# Tuning a helical minibinder against a PilZ domain

A single tryptophan, the only one in the target's sequence, sat on a strand at the binding site. Just past it ran a loop in which positively charged lysines and an arginine mingled with prolines, valines and a leucine. This mixed surface belonged to a bacterial PilZ domain protein, and facing it was a 70-residue minibinder with three helices.

Target sequence: MVEKRKTGRSKKRLSLRFGTDTPSRLAFTEDVSPRGLFIKTTNLCPPGTLIQIELELPDSEPVFLEGMVRWSKKVPPQVIHLVRKSGMGIKITQFIAGEERYRRFIDELRRTP

Starting binder: SDLFYRIDQLFYRQYQRLLRLLAAAGGTVEEYAEQEDEEDESAPARVFRALRALIRAHEAFFDWAERNFQ

Predicted complex (target, then binder):
Amino acid sequence: MVEKRKTGRSKKRLSLRFGTDTPSRLAFTEDVSPRGLFIKTTNLCPPGTLIQIELELPDSEPVFLEGMVRWSKKVPPQVIHLVRKSGMGIKITQFIAGEERYRRFIDELRRTP
Amino acid sequence: SDLFYRIDQLFYRQYQRLLRLLAAAGGTVEEYAEQEDEEDESAPARVFRALRALIRAHEAFFDWAERNFQ
């Protein structure tokens, strides 16, 4: 059995807005990590696309960041309710505002399983 | 990477194929999603079990990709 070490990913549903120009389309995360997040959405962007994200945090001001679509997971509408993830995996490329709030939030998630 | 995108597209084609087979066998996803009768040997039940296996394989591949390229 060959396994890769997992790093930092936590299942957490957070509200967000995203878009290529401005963060206008509503979606939710499936999981988050220090370097990335997965966005549950049917509005897929191709891998390599840069998107702007306004991420809502509980009890805090939003985080504004830019991310790159690393991969997408597309399923037909007839089966979407049978899968746990359909959307886009995002690598965070830049924090516009709220980096410390994001990092603190992620640290708290990793301490509270 | 271009490879993961191509593999995801191959999964999508397989979903479409199995959905067409399910329909041709007279079944629907809604009908069989609420049933878990492994002893049902009818054609639509067998096709639906193949669809579930495809879903599991797709999730396993995606989990592998996330571990290796986060």
């Amino acid at each position: 059995m060959v396994e890769k070490r997992k790093t930092g990913r936590s299942k957490k549903r957070l509200s967000l807005r995203f878009g290529t120009d401005t963060p206008s389309r509503l979606a939710f995360t499936e999981d988050v990590s220090p370097r990335g997040l997965f966005i549950k959405t049917t509005n897929l962007c191709p891998p390599g696309t840069l998107i702007q994200i306004e991420l809502e945090l509980p009890d805090s001001e939003p985080v504004f960041l830019e991310g790159m679509v690393r991969w997408s997971k597309k399923v037909p509408p007839q089966v979407i309710h049978l899968v746990r993830k359909s959307g886009m995996g995002i690598k965070i490329t830049q924090f516009i505002a709220g980096e410390e709030r994001y990092r603190r939030f992620i640290d708290e998630l990793r301490r509270t399983p | 990477s271009d490879l993961f995108y191509r593999i995801d597209q191959l999964f999508y084609r397989q979903y479409q194929r199995l959905l067409r087979l399910l329909a041709a066998a007279g079944g629907t996803v809604e009908e069989y999603a609420e049933q878990e009768d492994e002893e049902d040997e009818s054609a639509p039940a067998r096709v639906f079990r193949a669809l579930r296996a495809l879903i599991r394989a797709h999730e396993a591949f995606f989990d592998w990709a996330e571990r290796n390229f986060q």

All structures and binding changes here were predicted by computation, and none was checked by experiment.

At the start, the binder's first helix lay along the target's loop from Lys74 to Val79. Its third helix touched the target's Val79, Leu82 and Val83, then ran past Lys73 toward Trp71. Each step applied one or more mutations to the baseline, the best design up to that point.

## Step 1: Positions 8 and 51

Mutating aspartate 8 to tyrosine and leucine 51 to alanine made the modelled interaction far weaker. The binder's Asp8, in the first helix, had hydrogen bonded to the backbone of the target's Lys74, while its Leu51, in the third, had rested against the target's Val79. The variant could not be placed reliably, so its new contacts were unknown, and neither mutation could be singled out.

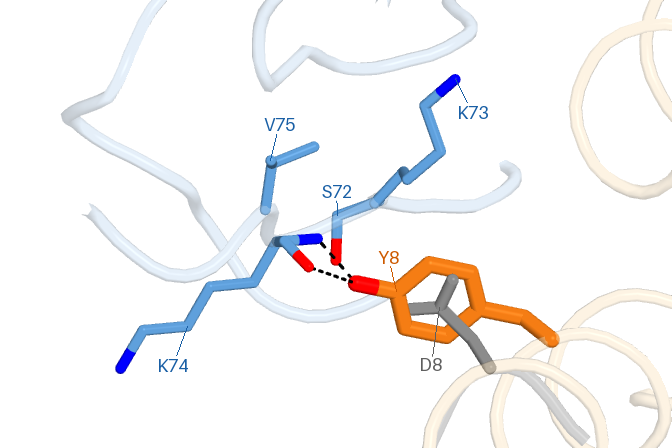
Aspartate 8 to tyrosine beside the target's Ser72, Lys73, Lys74 and Val75, with the old side chain in gray, the new one in orange and target residues in blue. Only one of the repeated predictions is pictured each time, with dashes for its possible hydrogen bonds; a bond that most other predictions lack is treated as absent in the text.

## Step 2: Position 51

Leucine 51 to asparagine, on its own, sharply weakened the modelled interaction. Again, no dependable binding arrangement emerged. Asparagine is close to leucine in size but polar, so it probably made a poor partner for the hydrocarbon side chain of the target's Val79.

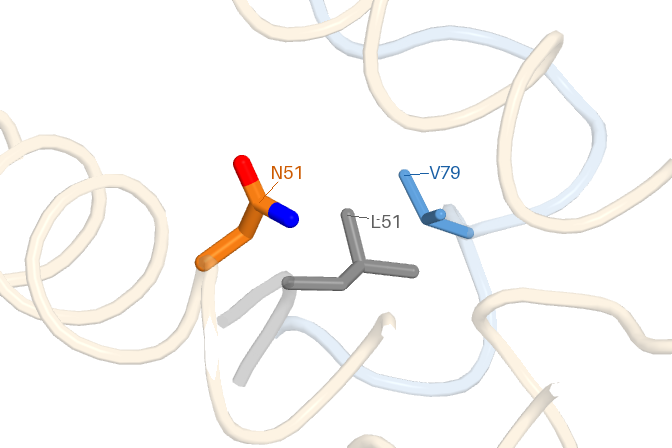
Leucine 51 to asparagine near the target's Val79, with the variant laid onto the earlier design's pose.

## Step 3: Position 59

With glutamate 59 changed to aspartate, the modelled interaction grew stronger. From the third helix, the binder's Glu59 had hydrogen bonded to the backbone of the target's Arg84. Asp59 kept that bond, nestled against Arg84 and added a salt bridge to the target's Lys73, which the binder's Asp8 now touched too. Being one carbon shorter apparently put the negative charge where it could serve both target residues. This design became the baseline.

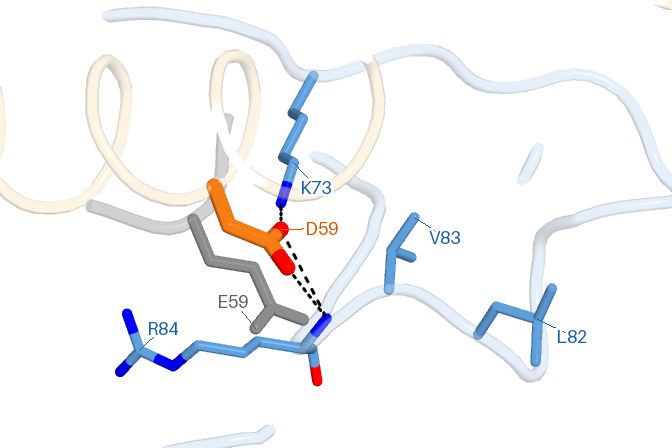
Glutamate 59 to aspartate among the target's Lys73, Leu82, Val83 and Arg84.

## Step 4: Positions 58, 66 and 69

Histidine 58 to serine, glutamate 66 to leucine and phenylalanine 69 to tryptophan together left the modelled interaction much weaker. All three lay in the third helix. Ser58 hydrogen bonded to the target's Lys73, where histidine had leaned on it. Leu66 still touched the target's Trp71 but gave up a salt bridge to Lys85. Trp69 only grazed the target's Arg70, losing a hydrogen bond made through the binder's backbone. Any of these could have contributed.

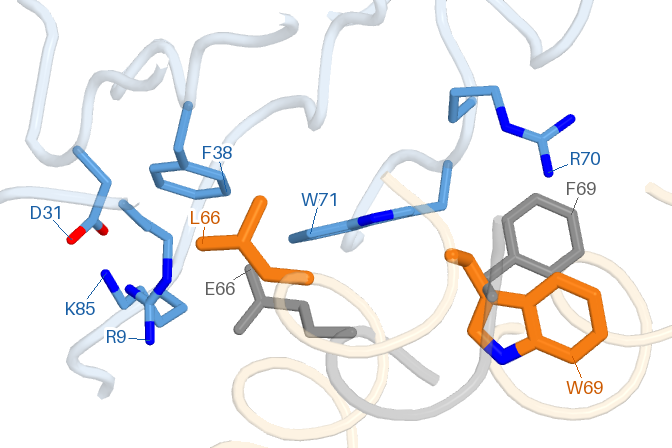
Glutamate 66 to leucine and phenylalanine 69 to tryptophan, with the target's Arg70, Trp71 and Lys85 nearby.

## Step 5: Position 64

Tryptophan 64 to phenylalanine left the modelled interaction essentially unchanged. Neither ring made lasting contact with the target from this spot on the third helix, which probably explained the indifference. The baseline kept its tryptophan.

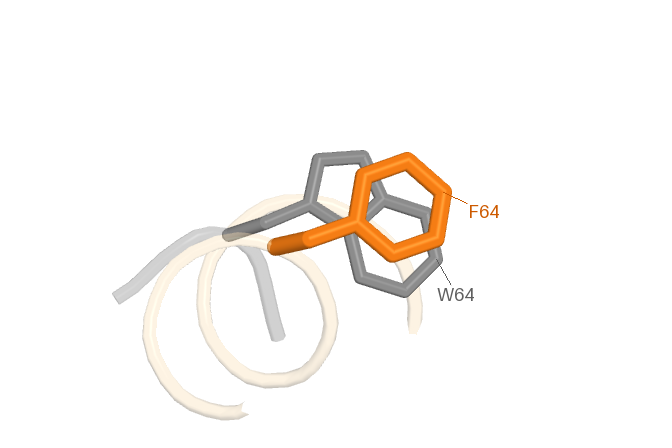
Tryptophan 64 to phenylalanine, with no target residue close enough to be drawn.

## Step 6: Position 62

After phenylalanine 62 was mutated to glycine, the modelled interaction held about level. The ring, on the third helix, had been surrounded by the target's Phe38, Trp71, Lys73 and Lys85, whereas glycine merely brushed Trp71. Other binder residues may have compensated: Ala65 settled against the target's Trp71, Glu66 formed a salt bridge with its Arg9, and Gln70 touched its Thr7. Even a well-surrounded side chain could evidently be spared, though the mutation was not adopted here.

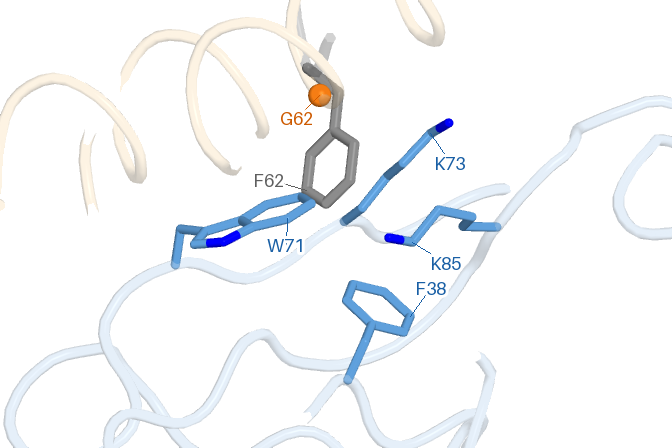
Phenylalanine 62 to glycine beside the target's Phe38, Trp71, Lys73 and Lys85.

## Step 7: Position 59

The modelled interaction weakened greatly when aspartate 59 became tryptophan. The large ring spread across the target's Lys73, Val75, Val83 and Lys85, but this position lost both its salt bridge to Lys73 and its hydrogen bond to the Arg84 backbone. The binder's Asp63 picked up a bridge to Lys73 amid other shifts in contact. Broad packing seemed a poor substitute for a small, well-placed acid.

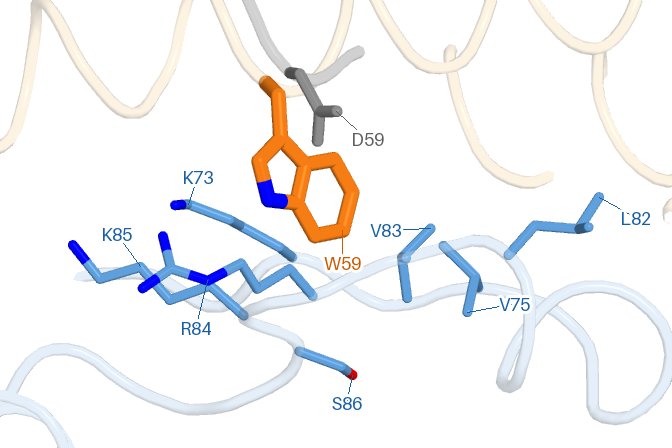
Aspartate 59 to tryptophan among the target's Lys73, Val75, Val83, Arg84 and Lys85.

## Step 8: Positions 8, 48 and 62

Combining aspartate 8 to arginine, phenylalanine 48 to tyrosine and phenylalanine 62 to methionine gave a far weaker modelled interaction. Arg8 hydrogen bonded to the target's Ser72 instead of the Lys74 backbone, and brought positive charge toward a pair of lysines. Tyr48, in the third helix, nearly lost the target's Leu82, which phenylalanine had pressed against. Met62 reached only the target's Trp71 and Lys73, and the binder's Tyr5 left the target's Pro47. The effects could not be separated.

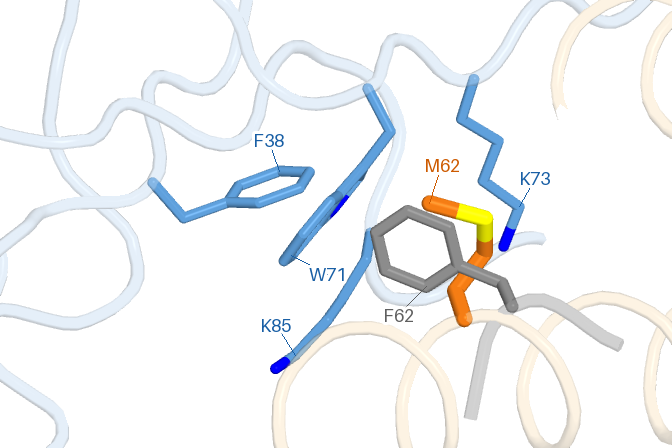
Phenylalanine 62 to methionine near the target's Phe38, Trp71, Lys73 and Lys85.

## Step 9: Positions 5, 51 and 69

Tyrosine 5 to aspartate, leucine 51 to phenylalanine and phenylalanine 69 to tryptophan cut the strength of the modelled interaction steeply. The contacts offered little explanation. Asp5, in the first helix, still touched the target's Pro47, and Phe51 still met its Val79. Trp69 lay against the target's Arg70 and Trp71, although the backbone hydrogen bond to Arg70 was gone.

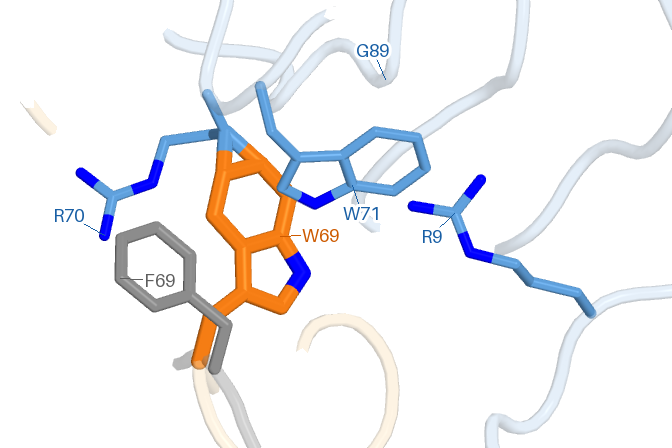
Phenylalanine 69 to tryptophan beside the target's Arg9, Arg70, Trp71 and Gly89.

## Step 10: Positions 17, 62 and 69

A weaker modelled interaction followed arginine 17 to phenylalanine, phenylalanine 62 to methionine and phenylalanine 69 to tyrosine. Position 17, in the first helix, had no regular target partner before or after. Met62 kept the target's Trp71 and Lys73 but lost Phe38 and Lys85, and Tyr69 only skimmed the target's Arg70 and Trp71, without the backbone hydrogen bond. Since glycine had been tolerated at 62, reduced packing there was an unconvincing explanation by itself.

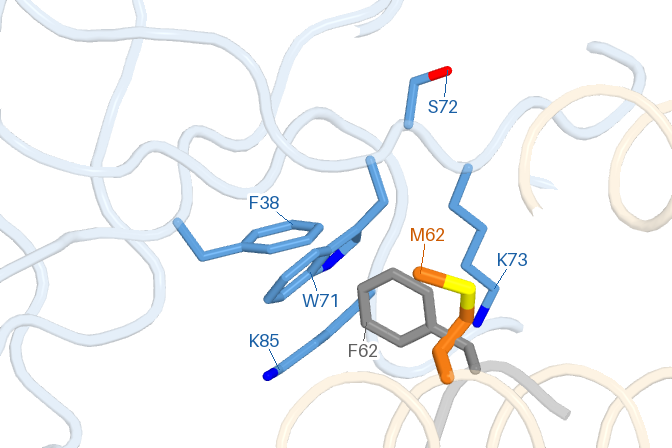
Phenylalanine 62 to methionine with the target's Phe38, Trp71, Ser72, Lys73 and Lys85.

## Step 11: Positions 8 and 66

Changing aspartate 8 to asparagine and glutamate 66 to arginine made the modelled interaction much weaker. Asn8 lost the hydrogen bond to the target's Lys74 backbone and hardly touched that stretch. Arg66 formed a salt bridge with the target's Asp31, whose charge had opposed the glutamate, but now sat close to the target's positive Arg9 and Lys85. Removing two acids from beside a positive surface was a plausible cause, though their shares were unknown.

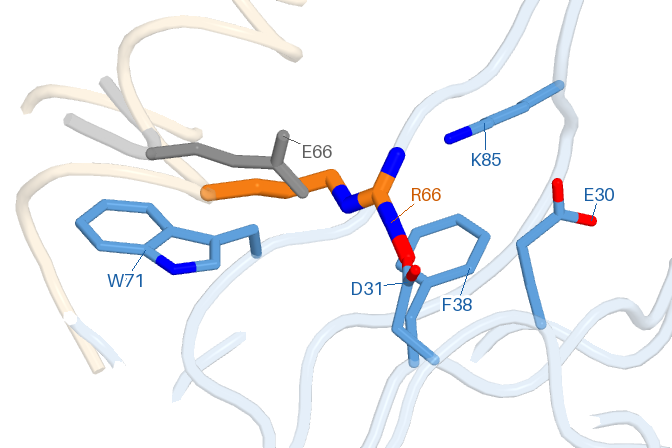
Glutamate 66 to arginine near the target's Asp31, Phe38, Trp71 and Lys85.

## Step 12: Position 15

Tyrosine 15 to phenylalanine produced a large drop in the strength of the modelled interaction. Both rings, projecting from the first helix, lay against the target's Val75, Pro76 and Val79. Only a hydroxyl group had been removed, and the contacts did not reveal why it mattered.

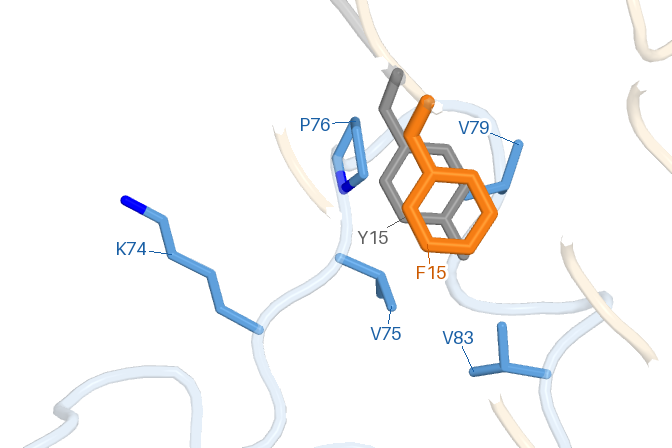
Tyrosine 15 to phenylalanine beside the target's Val75, Pro76 and Val79.

## Step 13: Positions 23, 62 and 64

Together, alanine 23 to glycine, phenylalanine 62 to glycine and tryptophan 64 to phenylalanine strengthened the modelled interaction. Position 23, in the first helix, and position 64 had no lasting target contacts either way. As in step 6, Gly62 gave up the ring's packing, while the binder's Ala65 met the target's Trp71 and its Glu66 bridged to the target's Arg9. The mutations at 62 and 64 had each been neutral alone, and Gly23 was never tried separately, so the gain belonged to the combination. All three entered the baseline.

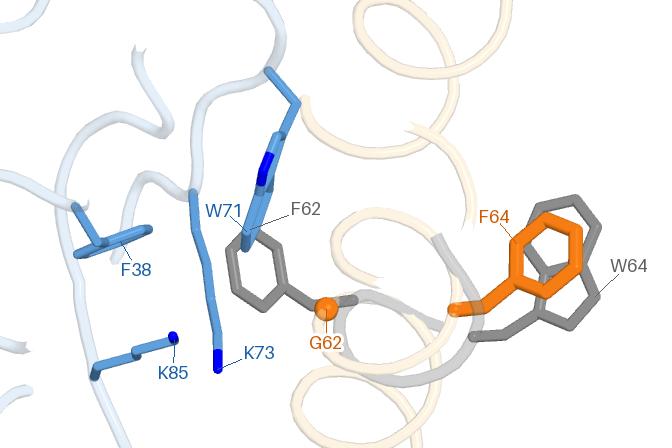
Phenylalanine 62 to glycine and tryptophan 64 to phenylalanine, shown with the target's Phe38, Trp71, Lys73 and Lys85.

## Step 14: Position 8

Tried alone, aspartate 8 to tyrosine left the modelled interaction far weaker. Tyr8 rested on the target's Ser72 and Lys74 but lost the Lys73 contact and the hydrogen bond to the Lys74 backbone. Farther off, the binder's Phe4 reached the target's Pro47, and its Phe69 left the target's Trp71. The arginine and asparagine variants had lacked that hydrogen bond too, suggesting that aspartate's short, charged side chain anchored the first helix.

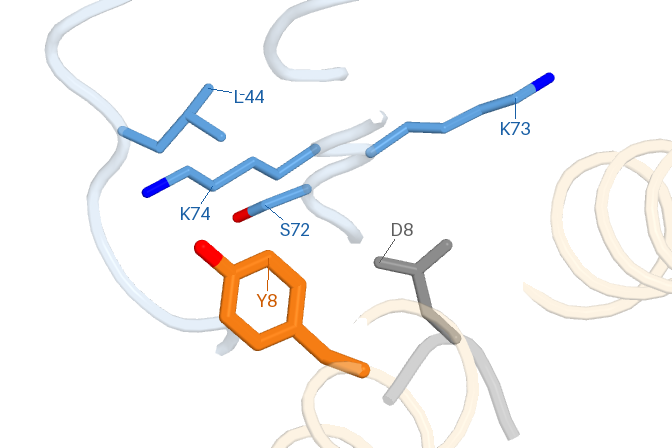
Aspartate 8 to tyrosine near the target's Leu44, Ser72, Lys73 and Lys74.

## Step 15: Position 66

The modelled interaction fell off sharply with glutamate 66 to leucine. Leucine stayed against the target's Trp71 and removed the like-charge pairing with Asp31, but forfeited salt bridges to the target's Arg9 and Lys85. Those attractions apparently outweighed the repulsion, a reading that also fitted steps 4 and 11.

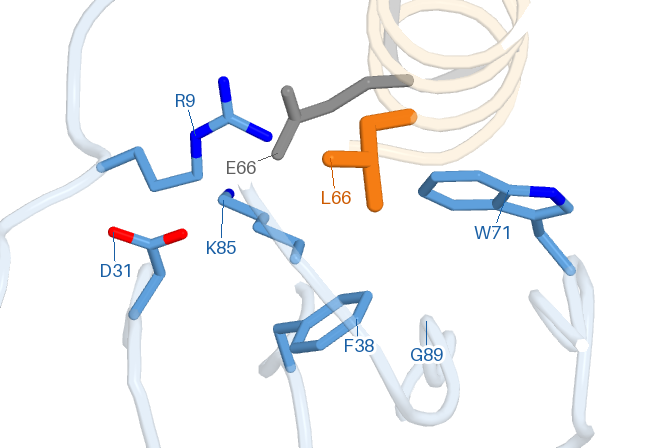
Glutamate 66 to leucine among the target's Arg9, Asp31, Trp71 and Lys85.

## Step 16: Positions 47 and 68

Valine 47 to threonine and asparagine 68 to histidine yielded a stronger modelled interaction. Neither of these third-helix positions touched the target consistently, before or after, so the contacts left the gain unexplained. An indirect effect on the binder's own shape was possible. Both mutations were carried into the baseline.

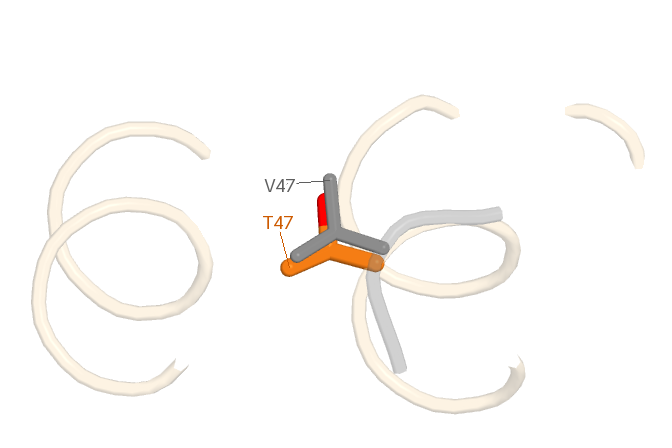
Valine 47 to threonine, with no target residue near enough to be drawn.

## Step 17: Positions 15 and 29

With tyrosine 15 to asparagine and valine 29 to isoleucine, the modelled interaction became weaker. Asn15 kept the target's Pro76 but lost Val79, and position 29, in the second helix, switched from the target's Val79 to Leu82. The binder's Leu19 and Ile55 now reached Val79, while its Leu51 left that residue and its Ala33 and Phe48 left Leu82. This hydrophobic reshuffling may have loosened the fit, but it could not be pinned on either mutation.

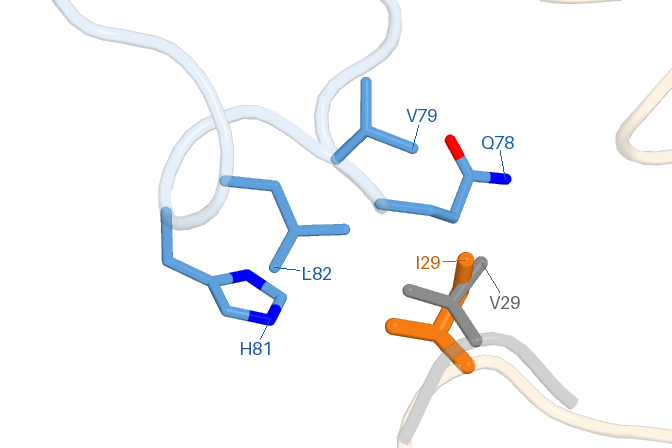
Valine 29 to isoleucine beside the target's Gln78, Val79, His81 and Leu82.

## What this target wants from a binder

The best design was the one from step 16, with a confidently predicted interface and a modelled interaction far stronger than at the start. It carried Gly23, Thr47, Asp59, Gly62, Phe64 and His68.

Final binder: SDLFYRIDQLFYRQYQRLLRLLGAAGGTVEEYAEQEDEEDESAPARTFRALRALIRAHDAFGDFAERHFQ

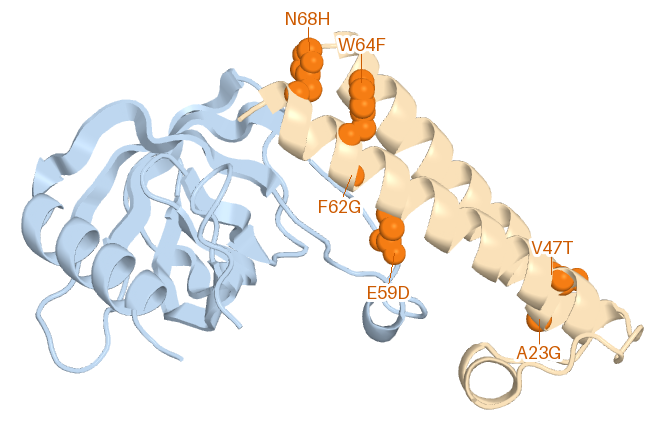
The whole final complex, with the target in pale blue, the binder in pale orange and side chains that differ from the start as orange spheres.

Above all, the predictions favored well-placed acids on the binder: Asp8 at the target's Lys74 backbone, Asp59 linking the target's Lys73 and Arg84, and Glu66 bridging its Arg9 and Lys85. Length counted as well as charge, since aspartate outperformed glutamate at 59.

They also favored keeping the hydrophobic contact with the target's Pro76, Val79, Leu82 and Val83. Single mutations supported the binder's Leu51 and its Tyr15, hydroxyl included. The binder's Tyr12, Leu19, Val29, Ala33, Phe48 and Ile55 completed that patch but were not tested individually. Near the target's Trp71, binder position 62 needed no side chain, and Ala65 and Phe69 supplied packing alongside Glu66.

The changes to avoid, according to the predictions, were trading those three acids for neutral or positive side chains, putting a polar residue at 51, and giving up a specific hydrogen bond or salt bridge for more bulk.